# Designing a minibinder for a Streptomyces SRPBCC domain-containing protein

Target, an SRPBCC domain-containing protein from Streptomyces: MAVLQLLIRLPRPMGQVWPSLSTAEGLAAWLTPVDVLQPRLDGMVTLGELGTGRVTAWDVDRIAEYTVAGGGRLRFHLEPDGESGTLLRFTLDTDDSDDSDDESATEQRWSSRFDRLTELLAE

Starting minibinder: GYYDSYQDGNLFYLYFYADDEEEAEEGEAEALRVFLAAASQLEPGTIAYLTILAYDEDEDSYYRVNRFRYKAQ

A model of the two together, with the target as the first chain:
Amino acid sequence: MAVLQLLIRLPRPMGQVWPSLSTAEGLAAWLTPVDVLQPRLDGMVTLGELGTGRVTAWDVDRIAEYTVAGGGRLRFHLEPDGESGTLLRFTLDTDDSDDSDDESATEQRWSSRFDRLTELLAE
Amino acid sequence: GYYDSYQDGNLFYLYFYADDEEEAEEGEAEALRVFLAAASQLEPGTIAYLTILAYDEDEDSYYRVNRFRYKAQ
């Protein structure tokens, strides 16, 4: 089992970050088109090329977790970062554990996606 | 447990060597605070990793419990 964890510092409070992680329009702005998102535990979710599945954790303004076929378990965990910022802890948990080169490519791909989110929220 | 660090160009590594998995789990929050404080002083664009390891007495070796990546801003 491969687990990737990224830490991203975002220049907005948690409540301003949350819509980017918890709505179809918000996710589509930086991650992938979203056809369905039922914003509740055990709701349906389709994350474009990452796959279709369920919401496996939901704590408004703090935790959104999507478990999708093909893409794995994607967990977004928000914490305060000072008075006006957010520390995002992203966890990707997949069954692909046998290749460090794939791990590095996966890290770079997600890092690029989060660069987009950071730019979006800095505007 | 104990910390070790190493920098190689635009890559920074911080390691936390825990005595067992319990210490690794209980120490993760502090390890993250130490890591982010150190990483905040890095040049923008530097890639930083925190690796948390635990000692396995049966294998007489350390194994990775967790790893975090941060890009300095």

All structures and outcomes here come from computation, not from laboratory measurement.

## 1. K71D

In the starting binder, K71 on strand 4 forms a salt bridge with target D115. Would the K71D mutant bind more weakly or more strongly?

More strongly, by prediction, and it becomes the current lead. D71 hydrogen-bonds to target S111, a gain that may outweigh placing its negative charge near D115.

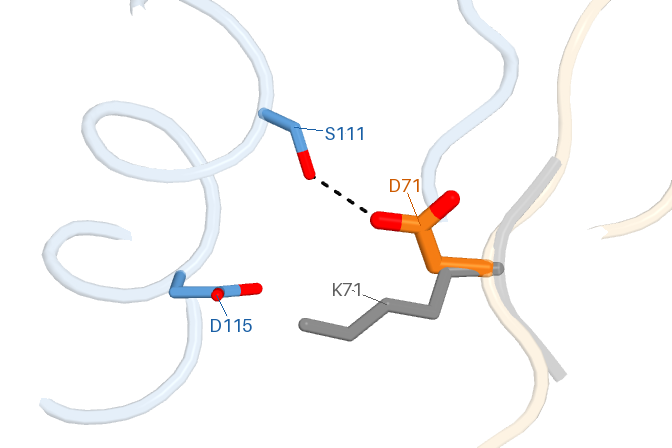
K71D beside target S111 and D115, with the old side chain gray, the new one orange and target residues blue. Throughout, dashed lines are the polar contacts of just the one model drawn; the description keeps to bonds found in a majority of the models.

## 2. L36F/D71S

Binder L36 on helix 1 rests against target L87, while D71 bonds to target S111. Will L36F/D71S let the binder engage the target more strongly?

No, predicted binding is far weaker, and the current lead stays. No reliable bound arrangement emerges. The ring may crowd the interface, or serine may replace aspartate poorly; the two effects cannot be separated.

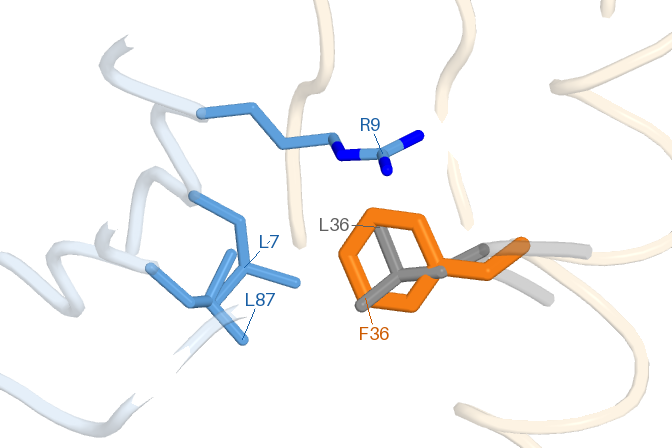
L36F with target L7, R9 and L87.

## 3. L32F/Y70F

Binder L32 on helix 1 touches target L7, and Y70 on strand 4 lies against target L7 and R9. How does L32F/Y70F affect the favorability of binding?

Computed favorability drops steeply, and the pair is discarded. The binder's placement is too uncertain for contacts to explain why. Chemically, position 32 gains bulk and position 70 loses a hydroxyl.

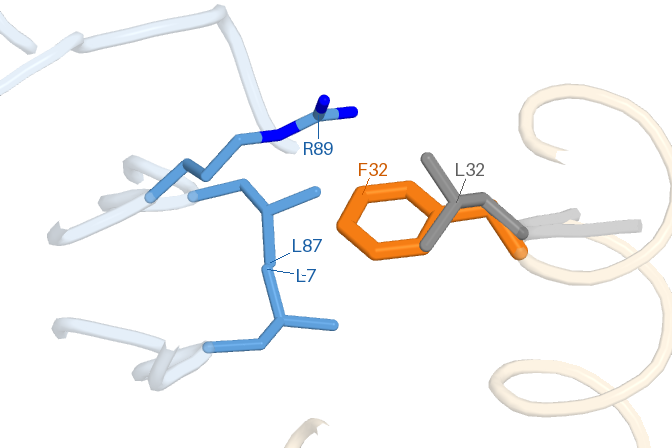
L32F with target L7, L87 and R89.

## 4. Y70Q

Y70Q replaces the binder ring covering target L7 and R9 with a flexible amide. Does it strengthen the binder's hold?

No, modelled binding becomes much weaker, so Y70 stays. The mutant has no dependable docked position. Polar glutamine probably offers too little nonpolar surface for the target's leucine and the carbon stem of its arginine.

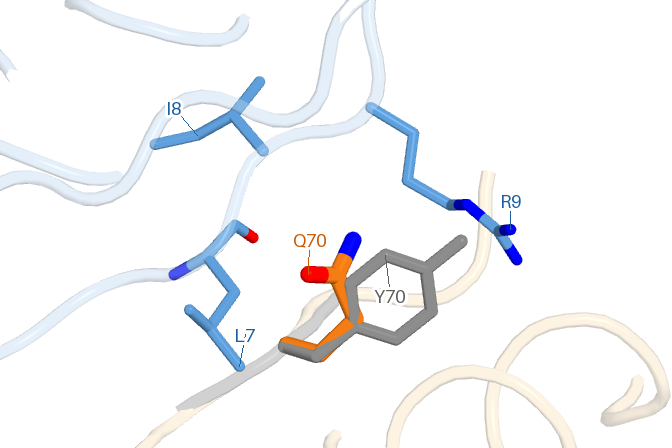
Y70Q, superimposed on the current lead's pose, with target L7, I8 and R9.

## 5. Y70F

Y70F alone removes the hydroxyl from the same binder ring, next to target L7 and R9. Would it compromise the hold?

Unlikely; the predicted hold is about the same, and the current lead is retained. F70 still meets both residues, so the hydroxyl appears dispensable. This points to L32F, alone or in combination, as the trouble in mutant 3.

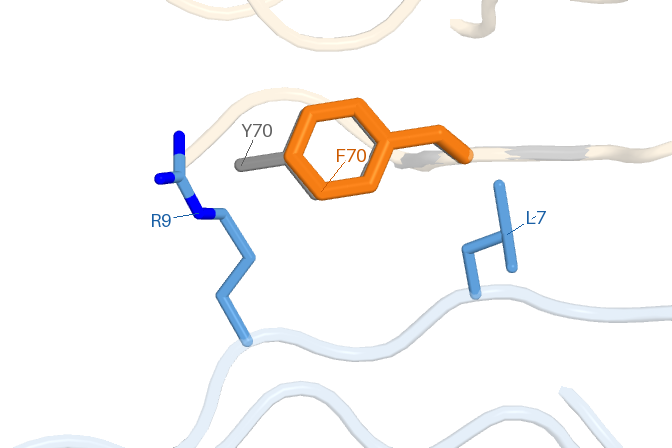
Y70F with target L7 and R9.

## 6. R69Y

Binder R69 on strand 4 pairs its backbone with target Q5 and L7. It also lies against target L6 and E107, forms a salt bridge with E107 and hydrogen-bonds to S111. Does R69Y strengthen or weaken the complex?

It greatly weakens the modelled complex and is dropped. Y69 keeps the backbone pairing and touches target L4, L6 and E107, but the salt bridge and S111 bond vanish. Binder L32 also loses its contact with target L7, and binder Y49 with E107. Aromatic packing apparently cannot replace arginine's polar links to the target helix.

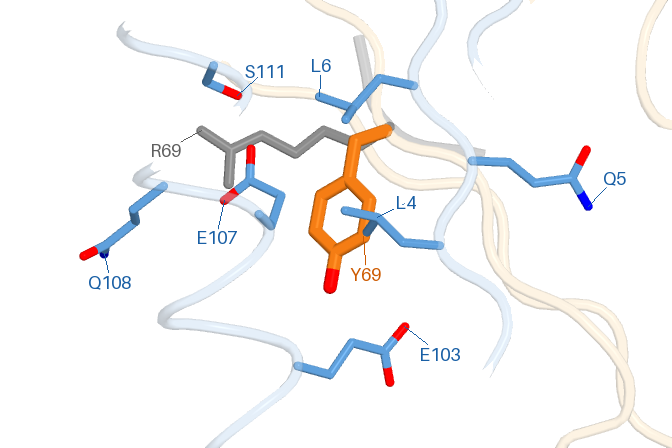
R69Y among target residues including L4, L6, E107 and S111.

## 7. L32A/F68G

Binder L32 touches target L7, and F68 on strand 4 nestles against target Q5, L7 and R89. Would L32A/F68G bind more weakly than the current lead, or more strongly?

Far more weakly, the prediction says, so neither substitution is kept. The mutant cannot be placed reliably. Both changes remove nonpolar surface around L7, and glycine may also loosen the strand.

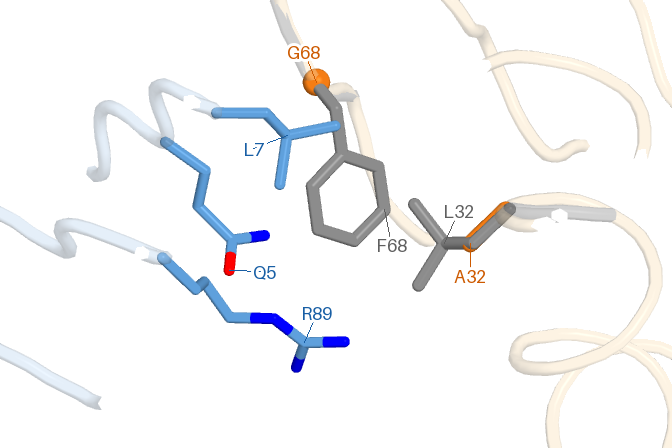
L32A/F68G, overlaid on the current lead's pose, with target Q5, L7 and R89.

## 8. Y70L/Q73K

Binder Y70 covers target L7 and R9, while Q73, in the terminal loop, only grazes target R9 and T118. Will Y70L/Q73K let the binder engage more strongly?

Yes, predicted binding is stronger, and this mutant becomes the current lead, with K71D carried along. L70 preserves the contacts with L7 and R9, and K73 forms a salt bridge with target D115. That bridge is a plausible source of the gain, though neither substitution is tested alone.

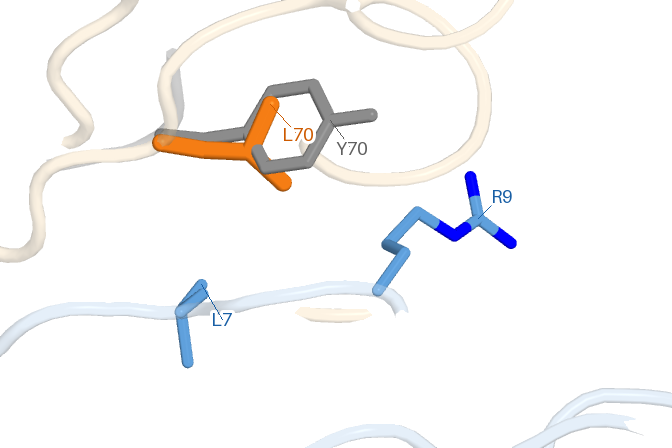
Y70L with target L7 and R9.

## 9. D71R

Binder D71 bonds to target S111 and sits near the similarly charged target D115. How does reversing its charge with D71R affect the favorability of binding?

Computed favorability falls sharply, and D71 stays. R71 forms a salt bridge with D115, but the S111 bond disappears, as does binder K73's bridge. The two positive side chains may be competing for one partner.

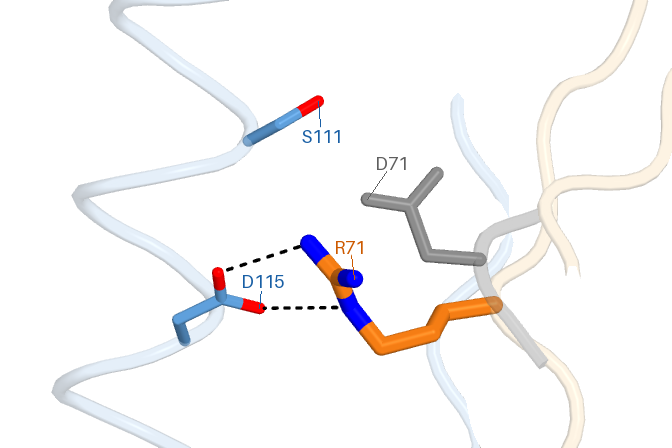
D71R with target S111 and D115.

## 10. S40N/R69F

Binder S40 on helix 1 just brushes target R9, while R69 links to target E107 and S111. Does S40N/R69F strengthen the binder's hold?

No, the expected hold is much weaker, and the pair is set aside. N40 hydrogen-bonds to R9, and binder R64 gains a salt bridge with target E103. F69 retains backbone pairing and packing but lacks arginine's polar links, and binder D71 also loses its S111 bond. The resemblance to R69Y casts suspicion on R69F without clearing S40N.

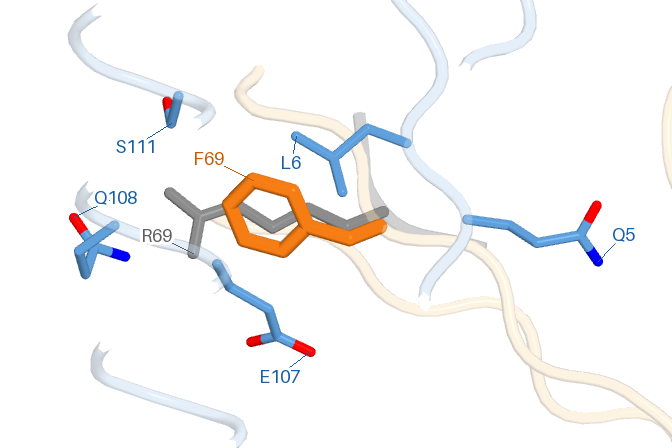
R69F with target Q5, L6, E107, Q108 and S111.

## 11. Y49M

Binder Y49 on strand 3 leans on target E107 and hydrogen-bonds to it. Would Y49M compromise the hold?

Yes, predicted binding weakens, so Y49 is kept. M49 finds no lasting contact with the target, probably because flexible methionine has no hydroxyl to offer the carboxylate.

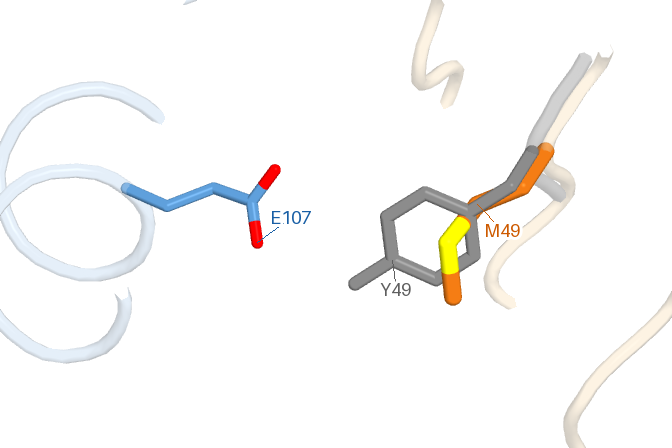
Y49M with target E107.

## 12. F68Y

F68Y adds a hydroxyl to the binder ring that sits against target Q5, L7 and R89. Does it strengthen or weaken the complex?

Neither, to any clear degree in the prediction, and the current lead stands. Y68 touches the same residues, suggesting that the ring does the work.

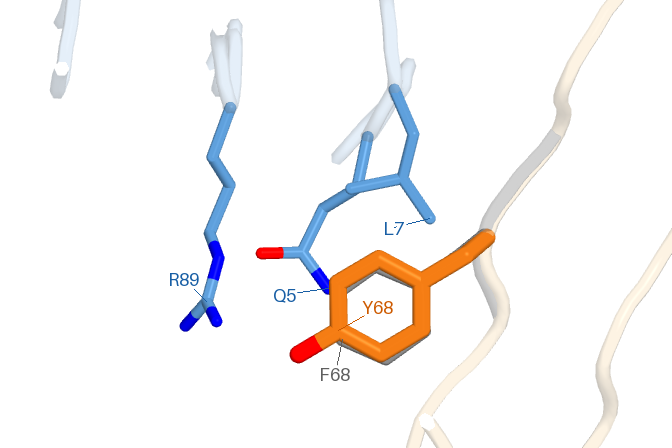
F68Y with target Q5, L7 and R89.

## 13. L32D/F68N

In the current lead, L32 only skims target L7 and R89, while F68 rests on both and on target Q5. Would L32D/F68N bind more weakly or more strongly?

Much more weakly, as modelled, and it is rejected. No trustworthy complex emerges. Aspartate might in principle pair with R89, but these polar side chains probably make poor neighbors for L7.

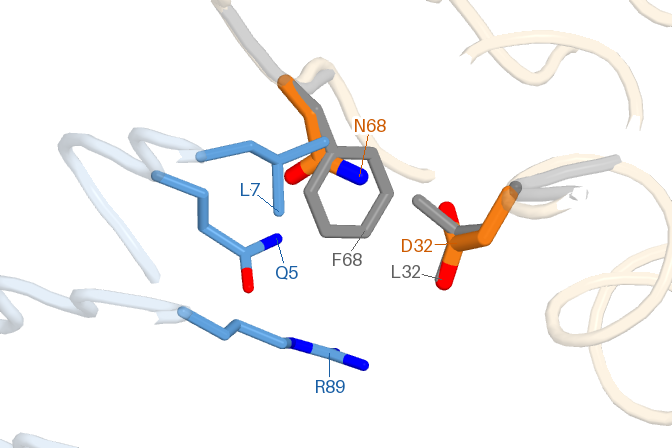
L32D/F68N, superimposed on the current lead's pose, with target Q5, L7 and R89.

## 14. L36V/F68Y

Binder L36 meets target L87, and F68 meets target Q5, L7 and R89. Will L36V/F68Y let the binder engage more strongly?

No, predicted binding is weaker, and the current lead stays. V36 touches target R9 and L87, and Y68 adds a hydrogen bond to Q5, but binder E28 loses its salt bridge with R89. Since F68Y alone changes little, the shorter valine, or its combination with tyrosine, probably shifts how helix 1 sits.

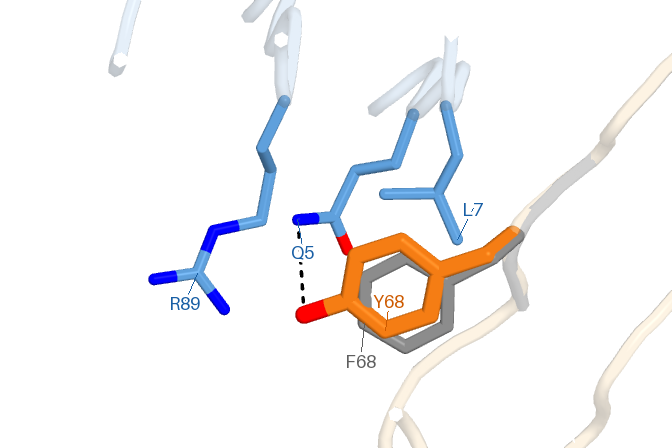
The F68Y substitution of this pair, with target Q5, L7 and R89.

## 15. L32Y

L32Y puts a large ring where the binder's leucine lightly touches target L7 and R89. How is the favorability of binding affected?

It goes far down in the calculation, so L32 remains. Y32 settles against L7 and binder R64 gains a bridge to target E103, but binder D71 loses its bond to target S111. Extra bulk here may displace the binder, which would also fit mutant 3.

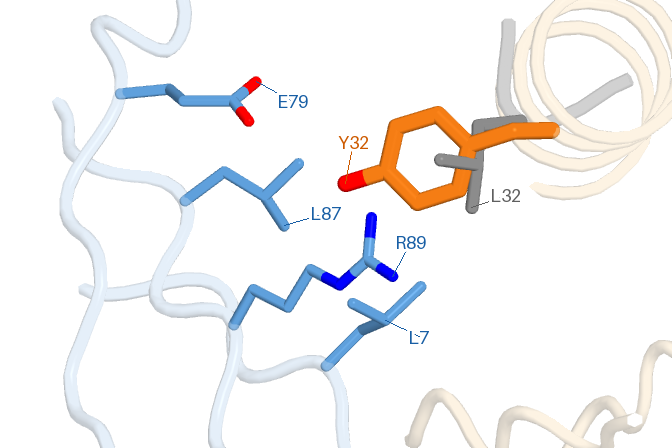
L32Y with target L7, E79, L87 and R89.

## 16. L70Y/D71K

Binder L70 contacts target L7 and R9, and D71 bonds to target S111. Does restoring their starting residues with L70Y/D71K strengthen the hold?

No, predicted binding is far weaker, and neither is restored. Y70 keeps the same neighbors, while K71 trades the S111 bond for a salt bridge with target D115. Mutants 1 and 9 suggest that this trade is costly, although L70Y may contribute.

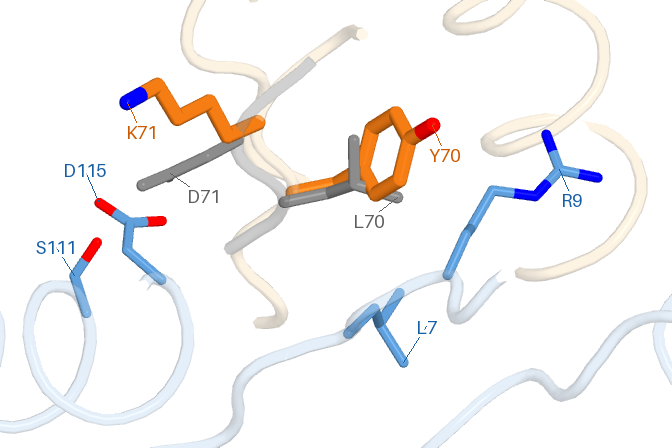
L70Y/D71K with target L7, R9, S111 and D115.

## What this target wants from a binder

The best design is mutant 8, which carries Y70L/K71D/Q73K and is predicted to bind far better than the start.

Its sequence: GYYDSYQDGNLFYLYFYADDEEEAEEGEAEALRVFLAAASQLEPGTIAYLTILAYDEDEDSYYRVNRFRLDAK

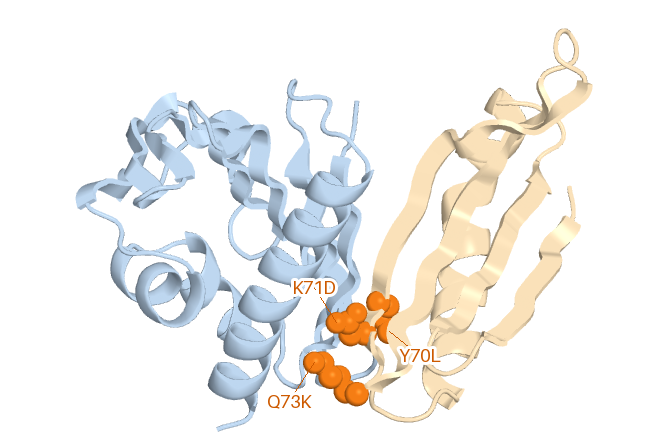
The final complex, with the target pale blue, the binder pale orange and the Y70L/K71D/Q73K side chains as orange spheres.

The predictions favor a binder whose strand 4 pairs with the target backbone at Q5 and L7, with nonpolar side chains around target L7 and L87. On the binder, that means phenylalanine or tyrosine at 68, leucine at 70 (where aromatic rings also fit) and leucines at 32 and 36. Binder F35 joins this patch, though it is never varied.

Along the target helix, they favor specific polar partners: binder R69 and Y49 for target E107, binder R69 and D71 for target S111, and probably binder K73 for target D115. Binder E28, N66 and R67 add untested links to target R89, Q5 and E107, respectively.

The predictions argue against aromatic rings at binder positions 32 and 69, methionine at 49, glutamine at 70, and making 32 and 68 both small or both polar. They also disfavor a positive charge at 71, even though it forms a salt bridge with the target.